# Reworking an antibody against a bacterial lumazine-binding protein

The target was a bacterial lumazine-binding protein, or possibly one domain of it: MSIEKMPVLVEAVNLYFQALHECDLEKFDQVFHSSCSLFDTDDGKLTVVPIADYRRVIAERVSPMSKGQPRDDALISADFLSADTSVTKVRLRIHDKVFIDHLNWAYVDGSFMIVAKLWHDISTAPA

The starting binder was an antibody Fv, made of heavy and light variable domains: VH: QVQLVQSGAEVKKPGASVKVSCKASGYTFSKFEMHWVRQAPGQGLEWMGYIMSYYYAMKYNEKFKGKATMTSDTSASTAYMELSSLRSDDTAVYYCARADFLKRPFDYWGQGTTVTVSS VL: DIVMTQSPSTLSASVGDRVTITCKASQSVDTYLAWYQQKPGKAPKLLISDASTLQSGVPSRFSGSGSGTEFTLTISSLQPDDFATYFCQQNYDTPYTFGQGTKLEIK

Residues are numbered sequentially along each chain, not by an antibody scheme. All structures and binding changes here were computed predictions, not laboratory observations.

The site combined a target helix bearing Asp53, Tyr54, Arg56, Val57 and Glu60 with nearby strands and loops, including Val49, Arg61, Val62, Ile94 to Lys97, and Trp119. The antibody's CDR-H2 loop laid heavy Tyr54, Tyr55 and Tyr56 across this surface, while CDR-H3 covered target Val49 and part of the helix.

## 1. Heavy Y56F

Heavy Tyr56 rested against target His95 and Lys97, hydrogen-bonded to Asp96 and paired backbones with Val62. Set against the starting design, Y56F was indistinguishable in predicted binding and was not kept.

Phenylalanine gave up the bonds to target Asp96, held the other contacts and reached Ile94. The hydroxyl therefore seemed dispensable, or the new packing offset its loss.

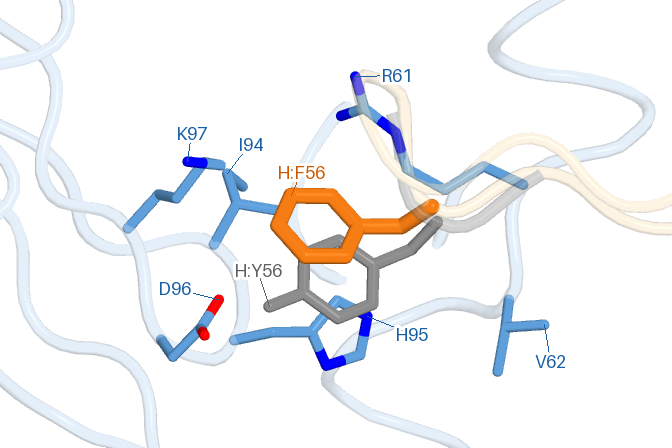
Heavy Y56F, with the old side chain in gray, the new one in orange, and target residues including Ile94, His95, Asp96 and Lys97 in blue. Dashes in these pictures mark polar contacts in a single prediction; only those that persist from model to model count as bonds in the text.

## 2. Heavy F101W

In CDR-H3, heavy Phe101 covered target Val49 and Val57, and its backbone hydrogen-bonded to Arg56. The predicted effect of W at this position was neutral, so phenylalanine stayed.

Tryptophan covered the same valines without the backbone bond, while contacts elsewhere came and went. The larger ring apparently offered no net advantage on this hydrophobic patch.

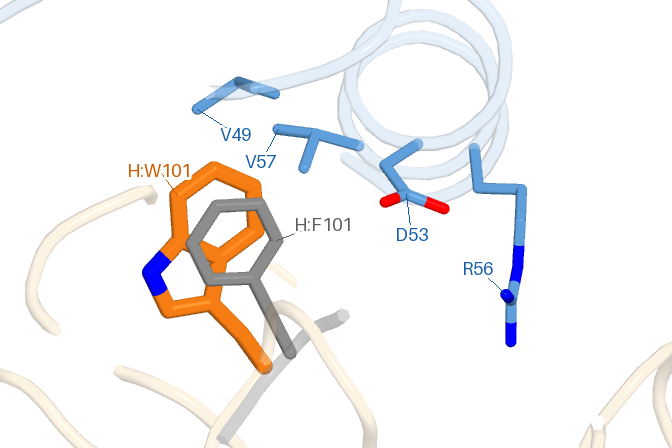
Heavy F101W beside target Val49, Asp53, Arg56 and Val57.

## 3. Heavy Y55K

Heavy Tyr55 leaned on target Val57 and made a backbone hydrogen bond to Arg61. For Y55K, predicted binding was far lower.

The lysine variant could not be placed reliably, leaving its contacts unknown. A flexible, charged chain was plausibly a poor substitute for a ring lying against valine.

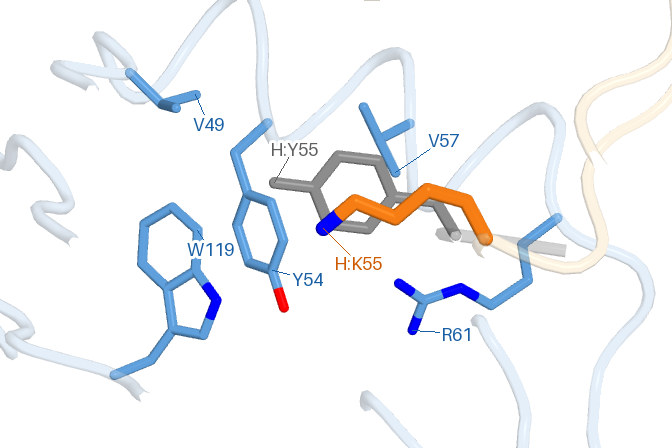
Heavy Y55K with target Tyr54, Val57, Arg61 and Trp119.

## 4. Heavy Y56R

This swap replaced the heavy Tyr56 ring, which lay along target His95 and Lys97 and bonded to Asp96. Compared with the starting design, Y56R was predicted to bind less well.

Arginine retained the backbone pairing with target Val62 and the contact with His95, but lost Asp96 and Lys97. Since phenylalanine had managed without Asp96, the likelier costs were lost ring packing and a positive charge near target Lys97.

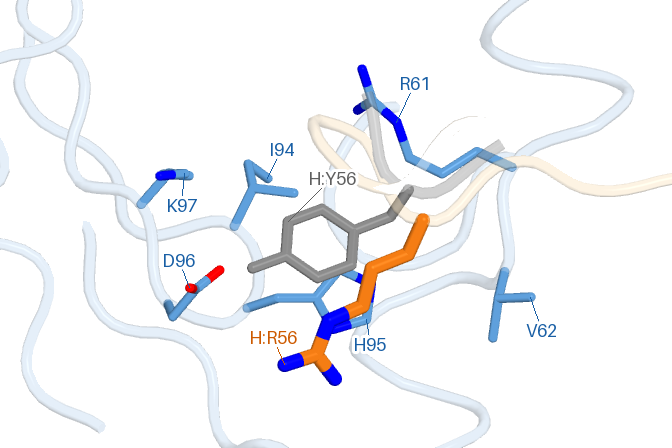
Heavy Y56R among target Val62, His95, Asp96 and Lys97.

## 5. Light T94Y

Light Thr94, in CDR-L3, only grazed target Glu60. The computed effect of T94Y on binding was favorable, making this the best design so far.

Tyrosine lay against target Arg56 and Glu60 and hydrogen-bonded to the arginine. Its longer reach to the helix seemed to outweigh the contacts that heavy Tyr50 and Lys59 lost with target Glu60.

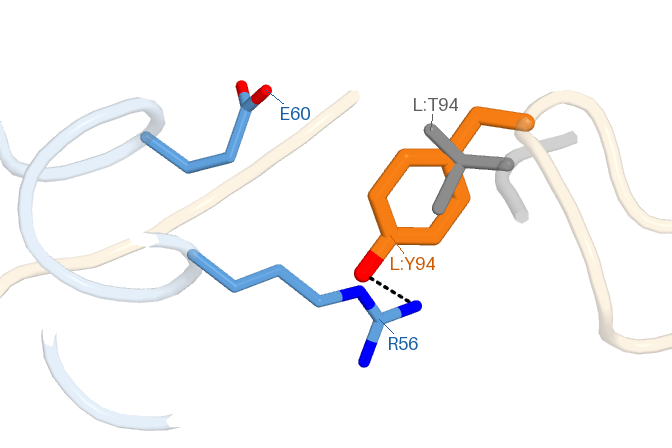
Light T94Y next to target Arg56 and Glu60.

## 6. Heavy Y55M

With light Tyr94 in place, heavy Tyr55 touched target Tyr54 and Val57, its backbone still bonded to Arg61. For Y55M, modelled binding fell sharply.

Methionine preserved the contacts with target Val57 and Arg61 but missed target Tyr54. Hydrophobicity alone appeared insufficient where a broad aromatic face had been.

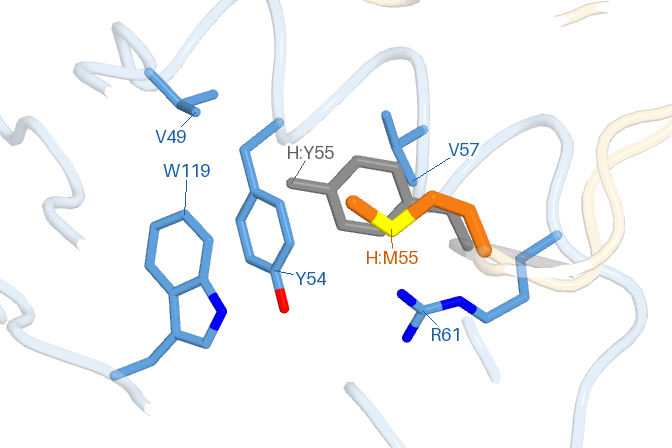
Heavy Y55M near target Tyr54, Val57 and Arg61.

## 7. Heavy Y56I

Heavy Tyr56 now sat against target Ile94, His95 and Lys97, with hydrogen bonds to Val62 and Asp96. Against the best design so far, Y56I was far inferior in predicted binding.

No dependable bound structure emerged to explain this. Short, branched isoleucine may have been unable to span the surface that either aromatic ring covered.

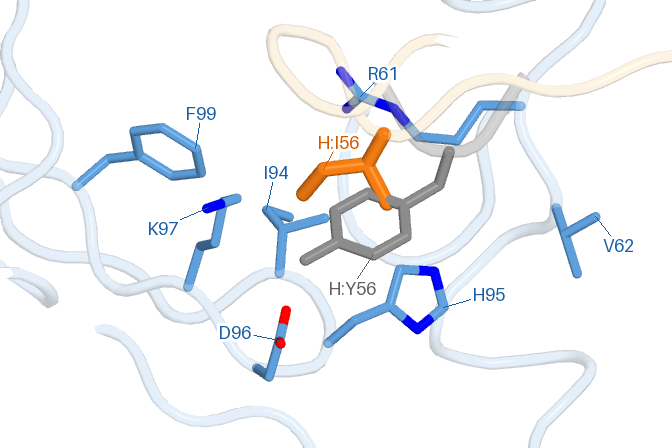
Heavy Y56I with target Val62, Ile94, His95, Asp96 and Lys97.

## 8. Heavy Y55W

The heavy Tyr55 ring contacted target Tyr54 and Val57 on the helix. The predicted effect of Y55W on binding was favorable, and it joined light T94Y in the best design so far.

Tryptophan kept those contacts and the backbone bond to target Arg61, and also reached Trp119. Its larger ring system probably filled the space between helix and strand more fully. Elsewhere, heavy Tyr50 regained target Glu60, while light Tyr96 lost its bond to target Arg56.

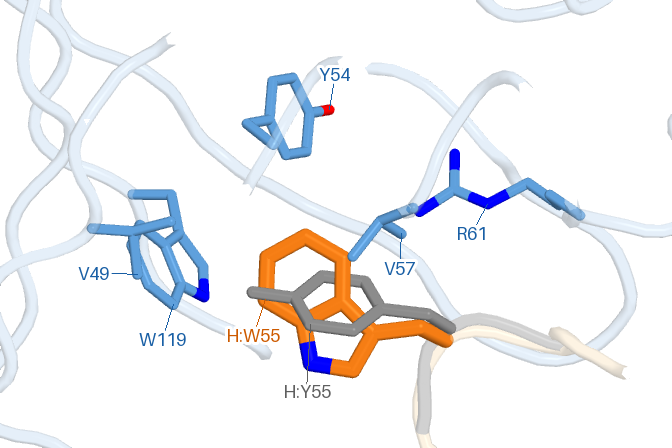
Heavy Y55W alongside target Tyr54, Val57, Arg61 and Trp119.

## 9. Heavy Y54E

Heavy Tyr54 pressed against target Lys97 and hydrogen-bonded to Trp119. For Y54E, computed binding was much lower.

Glutamate still touched target Lys97, but lost the Trp119 bond and brought a negative charge close to Asp121. Repulsion and the missing bond likely overwhelmed any attraction to the lysine.

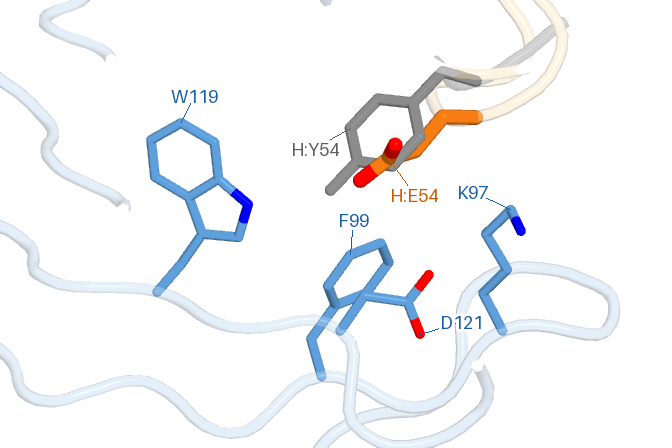
Heavy Y54E among target Lys97, Phe99, Trp119 and Asp121.

## 10. Heavy R104Q

Heavy Arg104, in CDR-H3, sat near another positive charge, target Arg56. Set beside the best design so far, R104Q was predicted to bind far more weakly.

Glutamine made no lasting target contact. Heavy Phe101 also lost its backbone bond to target Arg56, and heavy Leu102 shifted from target Val49 to Arg56. The binder's arginine may have supported the loop's shape despite the apparent charge conflict.

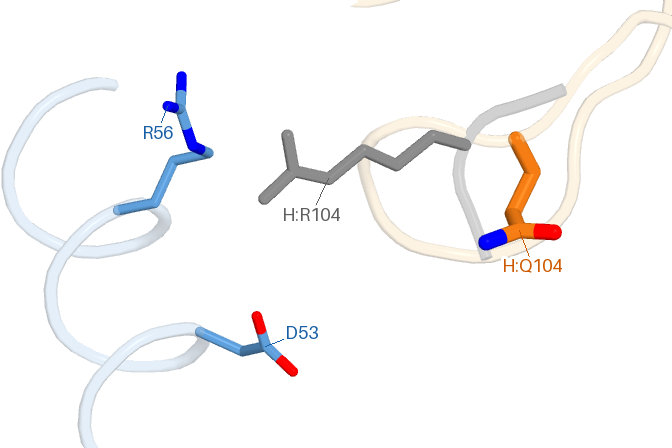
Heavy R104Q with target Asp53 and Arg56.

## 11. Light Y96D

By this stage, light Tyr96 in CDR-L3 merely brushed target Arg56. The modelled effect of Y96D on binding was unfavorable.

Aspartate formed no salt bridge or other steady target contact, and light Tyr94 lost its hydrogen bond to target Glu60. The original ring perhaps helped position neighboring binder residues.

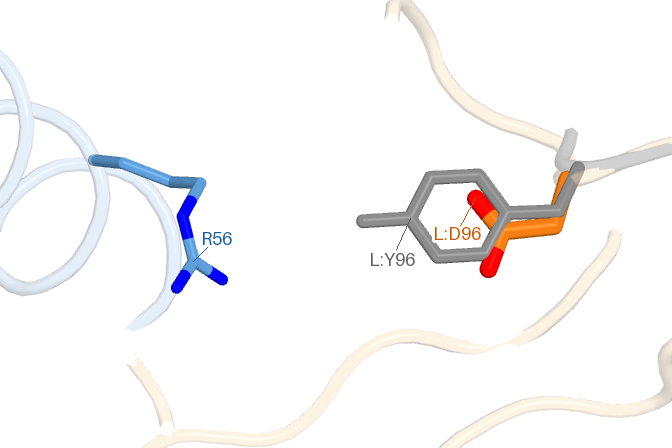
Light Y96D shown with target Arg56.

## 12. Light Y94V

Light Tyr94 now hydrogen-bonded to target Arg56 and Glu60 and rested on the glutamate. For Y94V, predicted binding was lower.

Valine scarcely reached target Glu60. Like the original threonine, it was probably too short to engage the helix.

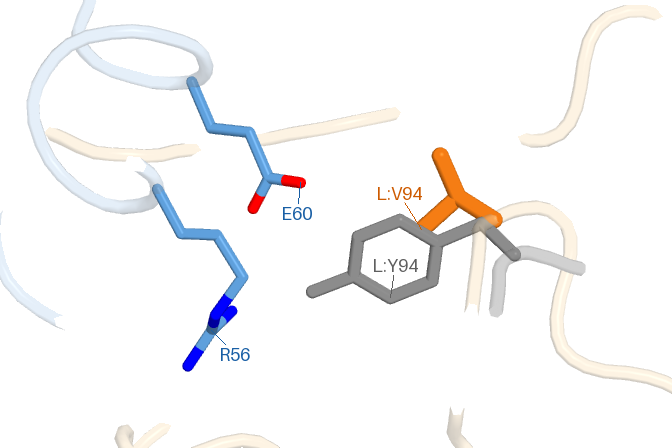
Light Y94V opposite target Arg56 and Glu60.

## 13. Heavy E33L

Heavy Glu33, in CDR-H1, had begun in a salt bridge with target Arg56 but now made only glancing contact. Compared with the best design so far, E33L had inferior predicted binding.

Leucine found no stable partner on the target, and heavy Phe101 and light Tyr94 lost their hydrogen bonds to the helix. The negative charge may have helped hold target Arg56 within that network.

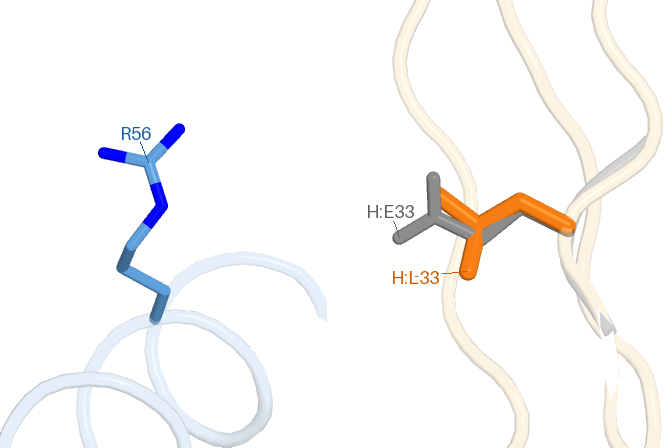
Heavy E33L shown with target Arg56.

## 14. Heavy W55V

Heavy Trp55 spanned target Tyr54, Val57 and Trp119. The predicted effect of W55V on binding was strongly unfavorable.

Valine retained only target Val57 and the backbone bond to Arg61, and the flanking heavy Tyr54 and Tyr56 each lost a contact. As with methionine, a nonaromatic side chain seemed unable to fill this space.

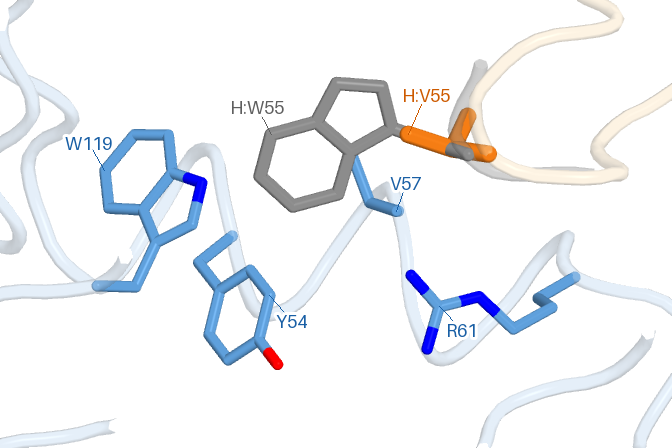
Heavy W55V beside target Tyr54, Val57, Arg61 and Trp119.

## 15. Light Y94S

Light Tyr94 linked target Arg56 and Glu60 through hydrogen bonds. For Y94S, computed binding dropped.

Serine only skimmed target Glu60, and a new salt bridge from heavy Arg104 to that residue did not compensate. A hydroxyl apparently did little without a ring to carry it to the helix.

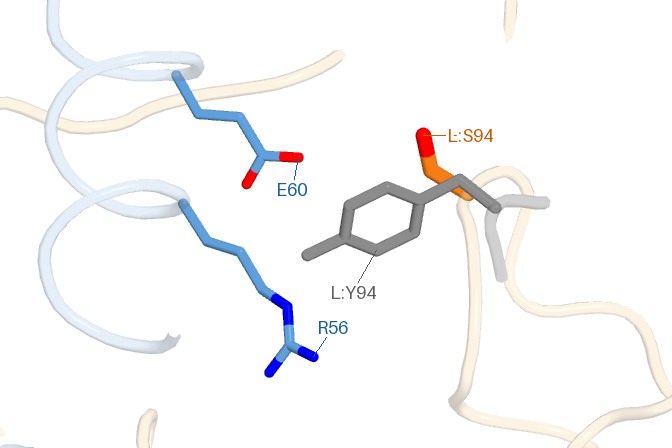
Light Y94S with target Arg56 and Glu60.

## 16. Light T31D

Light Thr31, in CDR-L1, had no persistent contact with the target. Set against the best design so far, T31D was superior in predicted binding and was kept.

Aspartate made no steady contact either, and light Tyr94 lost its hydrogen bond to target Arg56. The contacts did not explain the gain, though longer-range electrostatics may have contributed.

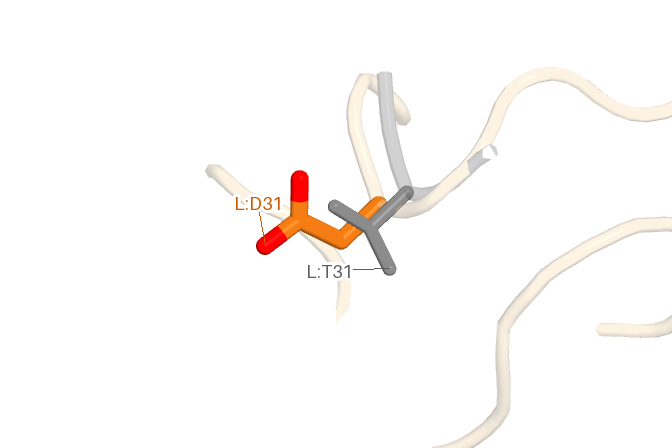
Light T31D, with no target residue close enough to show.

## The final design

The best design overall carried heavy Y55W and light T31D/T94Y, and was predicted, with a confidently modelled interface, to bind far better than the start.

Its sequence was: VH: QVQLVQSGAEVKKPGASVKVSCKASGYTFSKFEMHWVRQAPGQGLEWMGYIMSYWYAMKYNEKFKGKATMTSDTSASTAYMELSSLRSDDTAVYYCARADFLKRPFDYWGQGTTVTVSS VL: DIVMTQSPSTLSASVGDRVTITCKASQSVDDYLAWYQQKPGKAPKLLISDASTLQSGVPSRFSGSGSGTEFTLTISSLQPDDFATYFCQQNYDYPYTFGQGTKLEIK

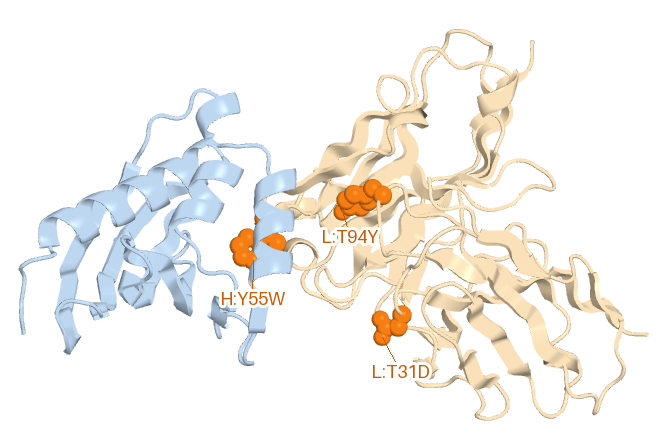
The final complex, with the target in pale blue, the binder in pale orange, and heavy Y55W and light T31D/T94Y as orange spheres.

## What this target wants from a binder

The predictions favored an aromatic core in CDR-H2. Heavy position 55 did best with tryptophan, reaching target Tyr54, Val57 and Trp119. Heavy 56 accepted tyrosine or phenylalanine against target His95 and Lys97, while tyrosine at heavy 54 supplied a hydrogen bond to target Trp119. At heavy 101, phenylalanine and tryptophan served about equally over target Val49 and Val57.

Around target Arg56 and Glu60, the predictions favored tyrosine's reach at light 94 and glutamate at heavy 33. They also preferred aspartate at light 31, for reasons that remained unclear.

The swaps to avoid, on this computed evidence, were nonaromatic residues at heavy 55 and 56, an acid at heavy 54 near target Asp121, and short side chains at light 94. Heavy Arg104 and light Tyr96 were also worth keeping: their direct contacts looked unhelpful or marginal, yet the replacement tried for each weakened predicted binding.